# Designing a nanobody against a Streptomyces UBP-type domain

A protein surface that mixes charged groups, aromatic rings and exposed backbone poses a chemical problem: a binder must cover the rings while repaying every polar group for the water it displaces. Here that surface belongs to a UBP-type domain-containing protein from Streptomyces, and the binder is a 126-residue nanobody.

Target sequence: MTSPHGIDPAVPPSGTGCVECDAGGGWWFHLRRCAQCGHIGCCDDSPGKHATAHARDSGHPVIRSFEPGEAWFYDYETSEGYASGPPLAPPESHPVDQPTPGPAGRVPADWADRLG

Starting nanobody: QVQLVESGGGLVQAGGSLRLSCAVSGRIRSNYYVGWFRQAPGKEREFVATIRWRRGFKLYADSVKGRFTISRDTAKNMVFLQMNSLKIEDTALYYCAVDTNRLYDNFALPSAYDYWGQGTQVTVSS

Predicted starting complex, target first:
């Protein structure tokens, strides 16, 4: 079995929260997983947009949703996403009981007004 | 309130192309998804493609990968579905839909979309 472009199925995720948000005290709406190196970053609705920044800075073109129950992939090189792809090393999502938006204690009360 | 009107359906030979249009009336916020679904007789409504309004983020069903392209014109409040290399199994009533609830990324499920058009028929002949 060959690894698809920009996907390394054996690499586990970096953790359950956005790497840059955790380092800098930020918060996230949804989480994305770099399908190549396992970096977990926040989505483009989040203030930090760290998944997109990671793809730009690393050149790793493909992410997968890291949200429970979601299996879609997105390719930054083609600007297209797809409803499924190869299974990735577990865990495939953050825990179902992890708050969204997260993490607890860093999310502003008016977070819904700040998406985008 | 959002209203949706599809157009561009018709009869086309296998291997041919069609372009569907969806005119969206009302306010479309930057975080909304506007998508295309289809329903063949006797089958469940299935996801085709969706686009994030402001950022243009696009997702496709695996069955249309490489053949269909979704796009939007934010100035005209229009969403388009360019369908190439059409197959007989693409025959269906095609619906445009808007997801205004952005709590979860369930954009491939019809239940995630709260406004729907009446549909435009696409018929692919051999």
């Amino acid at each position: 079995m060959t690894s698809p472009h920009g996907i390394d199925p054996a690499v586990p995720p970096s953790g359950t929260g956005c790497v840059e948000c955790d380092a800098g005290g930020g918060w996230w709406f949804h989480l994305r997983r770099c399908a190549q190196c396992g970096h977990i970053g926040c989505c483009d609705d989040s203030p930090g947009k760290h998944a997109t920044a990671h793809a730009r800075d690393s050149g790793h073109p493909v992410i997968r949703s890291f949200e429970p129950g979601e299996a879609w992939f997105y390719d930054y090189e083609t600007s297209e996403g797809y409803a499924s792809g190869p299974p990735l090393a577990p865990p495939e999502s953050h825990p179902v009981d992890q708050p969204t938006p997260g993490p607890a204690g860093r999310v502003p009360a008016d977070w819904a007004d700040r998406l985008g | 309130q959002v209203q949706l009107v599809e157009s561009g359906g018709g009869l086309v030979q296998a291997g041919g192309s069609l372009r569907l249009s969806c005119a969206v009336s009302g306010r479309i916020r930057s975080n909304y998804y506007v998508g295309w679904f289809r329903q063949a007789p006797g089958k469940e409504r299935e996801f085709v493609a969706t686009i994030r309004w402001r950022r243009g983020f696009k997702l496709y069903a695996d069955s249309v990968k490489g053949r269909f392209t979704i796009s939007r014109d934010t100035a005209k409040n229009m969403v388009f579905l360019q369908m190439n290399s059409l197959k007989i199994e693409d025959t269906a009533l095609y619906y445009c839909a808007v997801d205004t609830n952005r709590l979860y990324d369930n954009f491939a499920l019809p239940s995630a979309y709260d406004y729907w058009g009446q549909g435009t028929q696409v018929t692919v002949s051999s």

All structures and binding effects come from computation, not measurement. Residues are numbered sequentially along each chain, without an antibody numbering scheme. Each step edits the nanobody and is compared with the reference, the best design so far. The first reference is the starting sequence, which has no reliably predicted binding position.

## 1. Positions 55, 58 and 102

What happens when R55S and K58R in CDR2 are combined with R102F in CDR3?

The edits are expected to reduce affinity and are dropped. They remove two positive charges and add a ring, but neither design docks convincingly, so no contact explains the result.

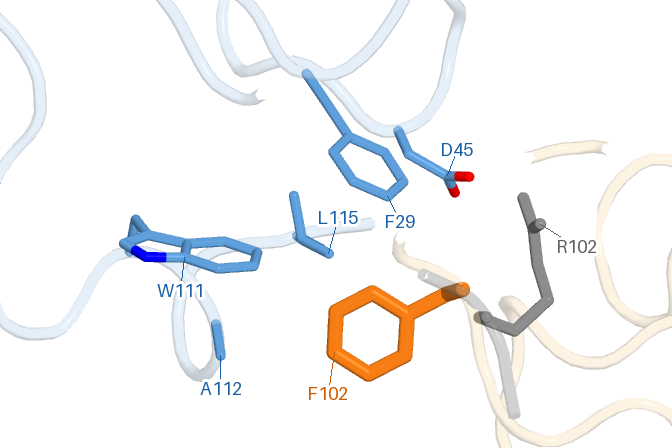
R102F near target Phe29, Asp45, Trp111 and Leu115, with the old side chain gray, the new one orange and target residues blue. Each close-up shows one of several predicted models, with close polar atoms joined by dashes; the description keeps to bonds found in a majority of the models.

## 2. Position 55

How does R55F fare on its own?

Trading this CDR2 charge for an aromatic ring is expected to reduce affinity, so the binder keeps Arg55. With the placement still uncertain, the structural cause is unknown.

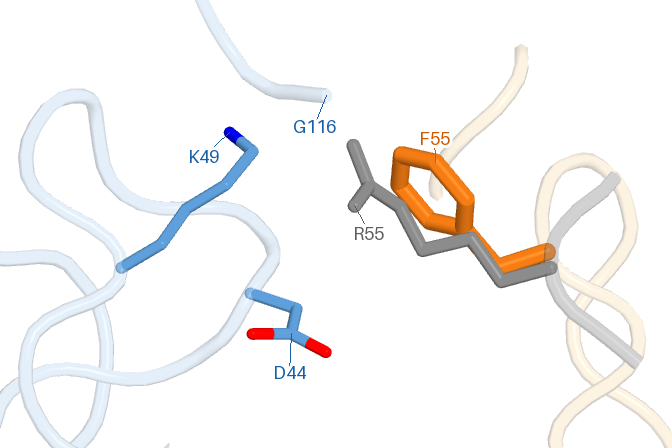
R55F with target Asp44, Lys49 and Gly116.

## 3. Positions 103, 105 and 107

What do L103Y, D105Y and F107I do together in CDR3?

Affinity is expected to fall, and the starting design remains the reference. The loop gains two tyrosines and loses an acid and a phenylalanine, but there is again no dependable interface to interpret.

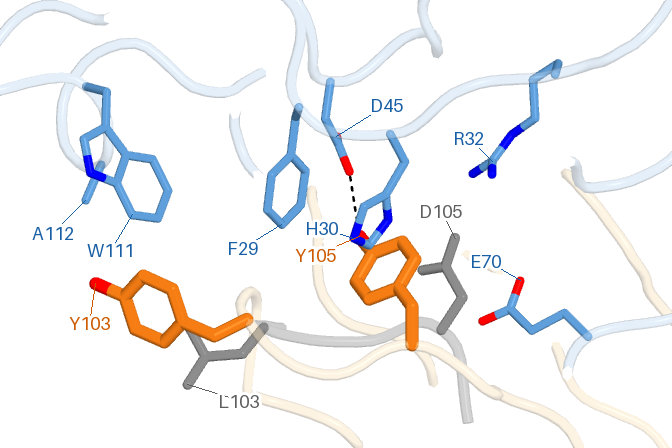
D105Y and L103Y near target Phe29, His30, Arg32 and Glu70.

## 4. Positions 57, 102 and 104

What follows from F57W in CDR2 together with R102K and Y104T in CDR3?

The combination is expected to enhance affinity greatly and becomes the reference. A defined complex appears, with binder Trp57 resting against target Trp72 and Tyr74. Binder Lys102 only grazes target Phe29, while binder Thr104 brushes target His30 and Glu70. The broad indole plausibly suits the aromatic patch, but removing the bulky Tyr104 could matter too, and no edit can be credited alone.

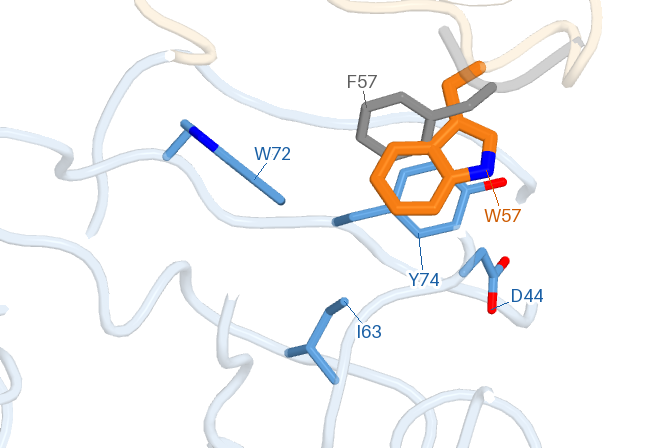
F57W with target Asp44, Ile63, Trp72 and Tyr74.

## 5. Position 102

What is the effect of K102L alone in CDR3?

A large reduction in affinity is expected, and Lys102 stays. Leucine might seem a natural partner for target Phe29, which the lysine hardly reaches, yet the binder loses its defined placement. That faint contact does not explain so large an effect.

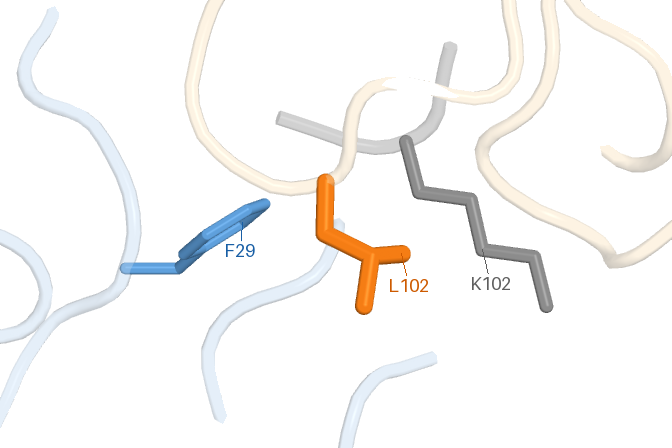
K102L beside target Phe29.

## 6. Positions 52, 58 and 59

How does CDR2 respond to R52K, K58R and L59R?

These edits are expected to reduce affinity sharply and are discarded. In the reference, binder Arg52 forms a salt bridge with target Asp45, and binder Lys58 and Leu59 meet target Gly81 through a backbone hydrogen bond and packing, respectively. The variant has no reliable docking. Lysine may not reproduce arginine's reach, or a charge may fit poorly in Leu59's place, but the causes cannot be separated.

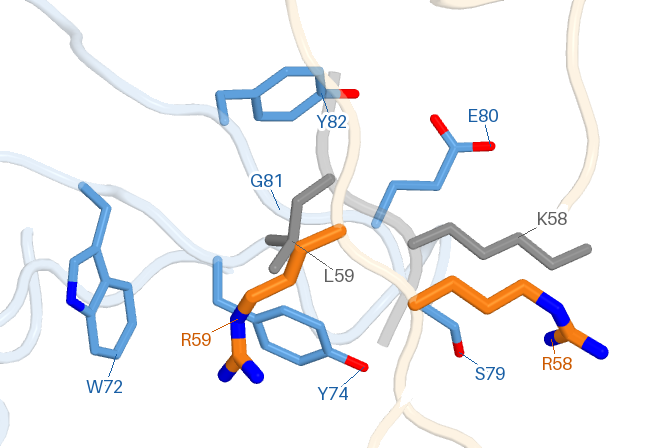
K58R and L59R near target Trp72 and the stretch from Ser79 to Tyr82.

## 7. Position 105

What does D105Y do as a single CDR3 edit?

It is expected to reduce affinity greatly, leaving the reference unchanged. Binder Asp105 forms a salt bridge with target Arg32, lies against target Trp72, and hydrogen-bonds through its backbone to target Glu70 and Trp72. It also sits close to Glu70's like charge. With tyrosine, no credible complex remains, perhaps because the ring is too large for this polar niche.

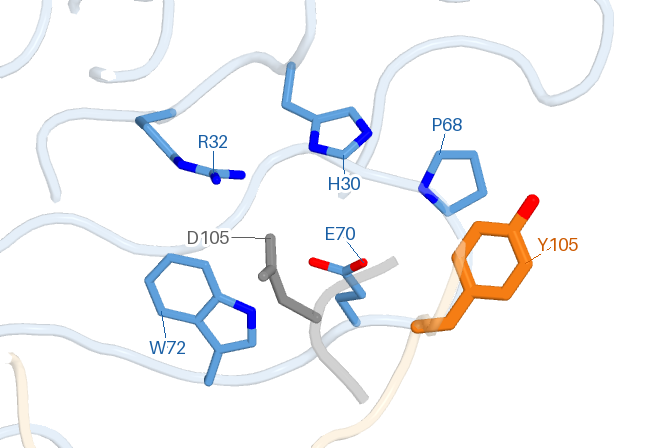
D105Y laid onto the earlier design's pose, with target His30, Arg32, Glu70 and Trp72.

## 8. Position 105

What does D105S do at the same position?

Serine is expected to enhance affinity and is carried forward. Binder Ser105 keeps both backbone hydrogen bonds, packs against target His30, and hydrogen-bonds to target Arg32 and Glu70. A small hydroxyl can serve both base and acid, so relieving the repulsion from Glu70 probably outweighs losing the salt bridge.

Elsewhere, binder Asn31 gains a hydrogen bond to target Asp45, and binder Trp57 gains one to target Tyr74 along with packing on target Asp44. Binder Arg55 loses some contacts with those two aspartates.

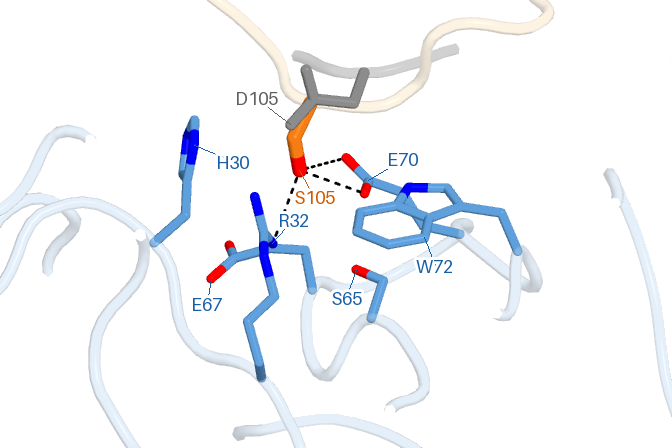
D105S with target His30, Arg32, Glu70 and Trp72.

## 9. Positions 31, 57 and 101

What comes of N31I, W57F and N101S, one edit in each CDR?

Affinity is expected to drop steeply, so none is kept. Binder Ile31 cannot supply asparagine's hydrogen bond to target Asp45. Binder Phe57 packs against target Trp72 and Tyr74, but lacks tryptophan's hydrogen bond to Tyr74 and its contacts with target Asp44 and Tyr76. Binder position 101 makes no lasting contact either way.

Binder Arg55 also loses a salt bridge to target Asp44, and binder Lys58 a backbone bond to target Ser79. The cost may be spread across these losses.

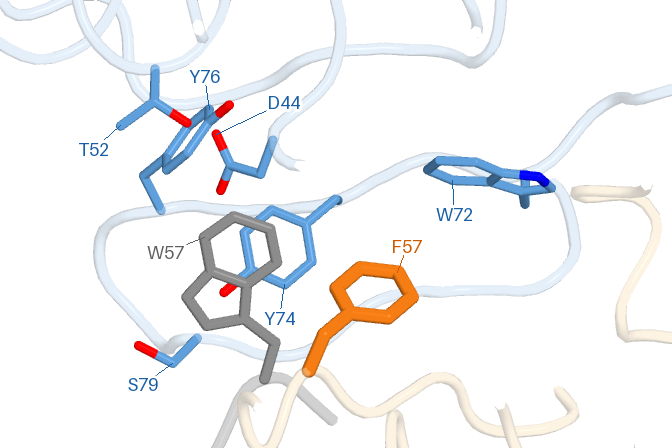
W57F with target Asp44, Trp72, Tyr74 and Tyr76.

## 10. Position 56

How does G56D in CDR2 compare with the reference?

This edit is expected to enhance affinity and is retained. Where glycine scarcely reached target Ser79, binder Asp56 packs against it and makes backbone hydrogen bonds to target Tyr74 and Ser79. Binder Trp57 shifts toward target Trp72, giving up its hydrogen bond to Tyr74, and binder Leu59 gains contact with target Tyr82. No salt bridge to Asp56 appears, so the benefit may come from a better-seated loop rather than from charge.

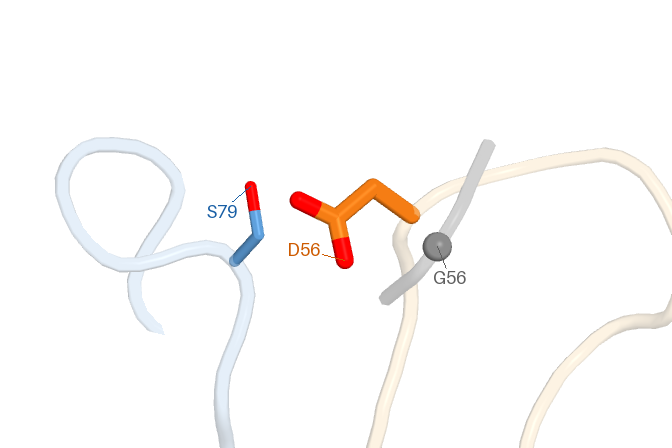
G56D beside target Ser79.

## 11. Positions 29, 56 and 57

What happens with R29Y in CDR1 plus D56P and W57F in CDR2?

Affinity is expected to stay about the same, and the reference stands. Binder position 29 has no steady target contact in either form. Binder Pro56 keeps the backbone bond to target Tyr74 but lets go of Ser79, while binder Phe57 covers the same two target rings as tryptophan. Preserving that aromatic packing may be enough here.

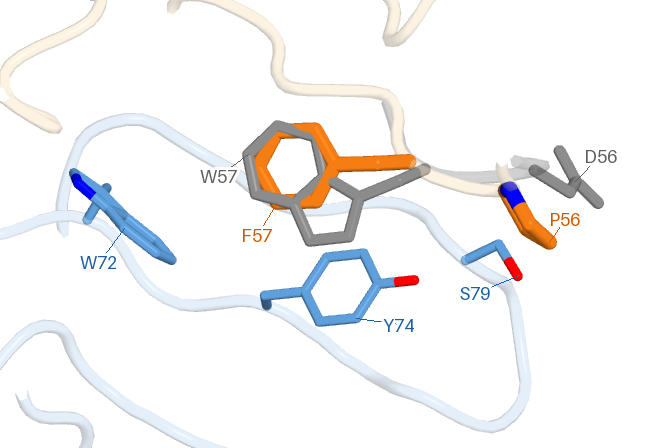
W57F and D56P with target Trp72, Tyr74 and Ser79.

## 12. Positions 99, 102 and 108

What is the result of D99K, K102L and A108V in CDR3?

Together they are expected to enhance affinity, and all three enter the reference. Binder Lys102, by now salt-bridged to target Asp45, gives way to a leucine that nestles against target Phe29 and Leu115. Binder Val108 reaches target Ala83, which alanine did not, while binder position 99 stays out of steady contact. New hydrogen bonds link binder Asp62 to target Ser84 and binder Leu103 to target His30.

Added nonpolar packing is a plausible cause, though no edit is isolated. K102L alone had the opposite predicted effect in step 5, so its value seems to depend on the surrounding sequence.

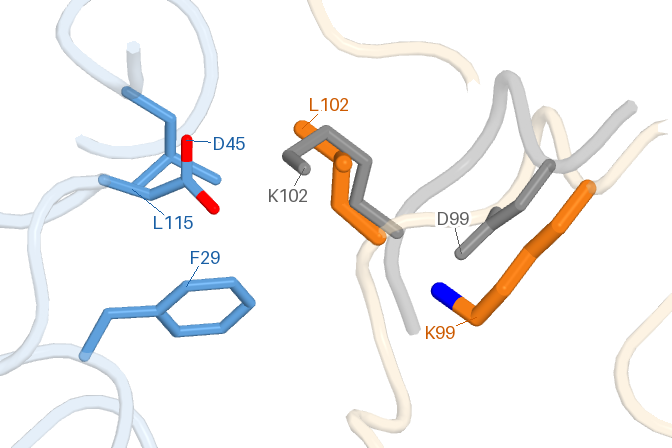
K102L and D99K with target Phe29, Asp45 and Leu115.

## 13. Positions 58, 104 and 105

How do K58L in CDR2 and T104K and S105I in CDR3 work out?

The set is expected to reduce affinity substantially and is rejected. Binder Ile105 still touches target His30 and Glu70 but loses all of serine's hydrogen bonds, consistent with a need for a small polar residue. Binder Leu58 keeps the backbone bond to target Gly81 but not to Ser79, and binder Lys104 loses threonine's light contacts. Any of these may contribute.

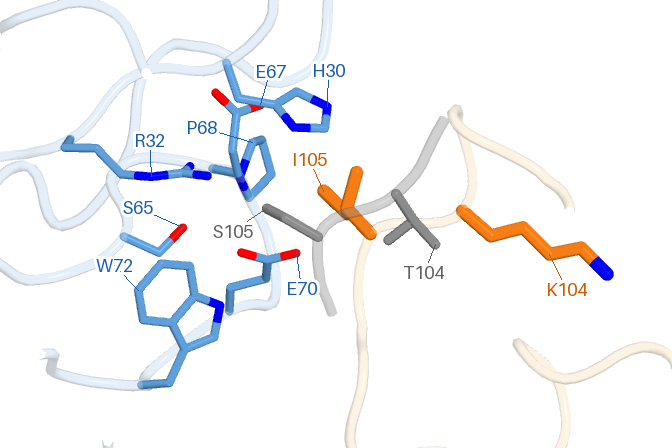
S105I and T104K near target His30, Arg32, Glu70 and Trp72.

## 14. Positions 52, 56 and 104

What do R52W and D56N in CDR2 do alongside T104K in CDR3?

Much lower affinity is expected, so the reference holds. Binder Trp52 leans on target Asp44 but cannot replace arginine's salt bridge to Asp45. Binder Asn56 only skims target Ser79, and binder Lys104 again finds no partner. Binder Arg55 also loses its salt bridge to Asp44, and binder Ser105 its bond to target Arg32. Leaving both target aspartates without these charge partners is probably costly.

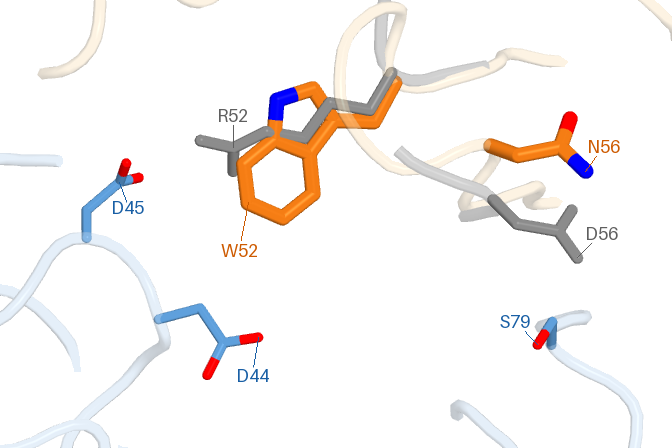
D56N and R52W with target Asp44, Asp45 and Ser79.

## 15. Positions 31, 56 and 57

What is the effect of N31S in CDR1 with D56P and W57F in CDR2?

Little change in affinity is expected, and the edits are not adopted. Binder Ser31 loses only a marginal contact with target Asp45. Binder Pro56 trades packing on target Ser79 for a backbone bond to Tyr74, and binder Phe57 still meets target Trp72 and Tyr74. Binder Arg55 moves its salt bridge from target Asp44 to Asp45, so these changes may roughly balance.

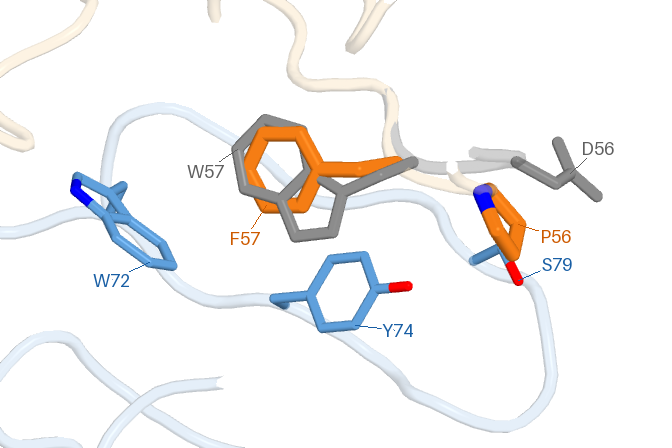
W57F and D56P near target Trp72, Tyr74 and Ser79.

## What this target wants from a binder

The best design comes from step 12 and carries G56D, F57W, D99K, R102L, Y104T, D105S and A108V. It has a confidently modelled interface and is expected to bind far more tightly than the start.

Final nanobody: QVQLVESGGGLVQAGGSLRLSCAVSGRIRSNYYVGWFRQAPGKEREFVATIRWRRDWKLYADSVKGRFTISRDTAKNMVFLQMNSLKIEDTALYYCAVKTNLLTSNFVLPSAYDYWGQGTQVTVSS

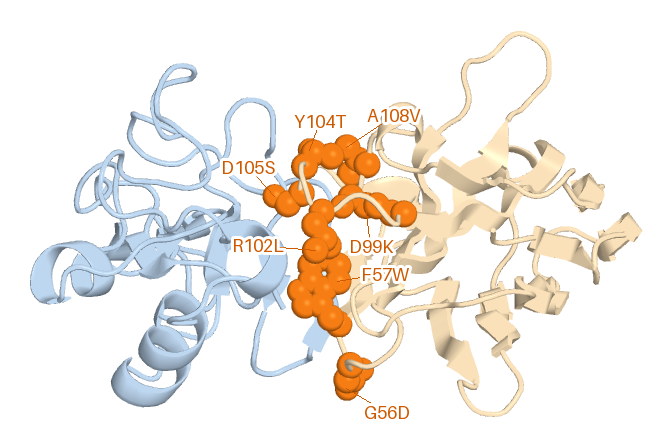
The whole final complex, with the target pale blue, the binder pale orange and side chains that differ from the start as orange spheres.

In CDR2, the predictions favor arginines at binder positions 52 and 55 facing target Asp45 and Asp44, and an aromatic ring at 57 against target Trp72 and Tyr74. Tryptophan is the retained choice, though phenylalanine is tolerated in some combinations. Binder position 56 does better with aspartate than glycine and can also accept proline. Binder Lys58 and framework Tyr60 pair backbone to backbone with the target from Ser79 to Ala83, supported by binder Leu59, Asp62 and Lys65.

In CDR3, they favor a small hydroxyl at binder position 105, between target Arg32 and Glu70, with binder Asn106 bonding to target Gly69 and Glu70 and binder Phe107 against target Trp72. Nonpolar side chains at binder positions 102 and 108 suit target Phe29, Leu115 and Ala83, although Leu102 is favored only alongside other edits.

The clearest thing to avoid is a bulky residue at binder position 105. Replacing binder Arg52, Lys58 or Leu59, or putting lysine at 104, also accompanies large predicted losses, though only in combined edits.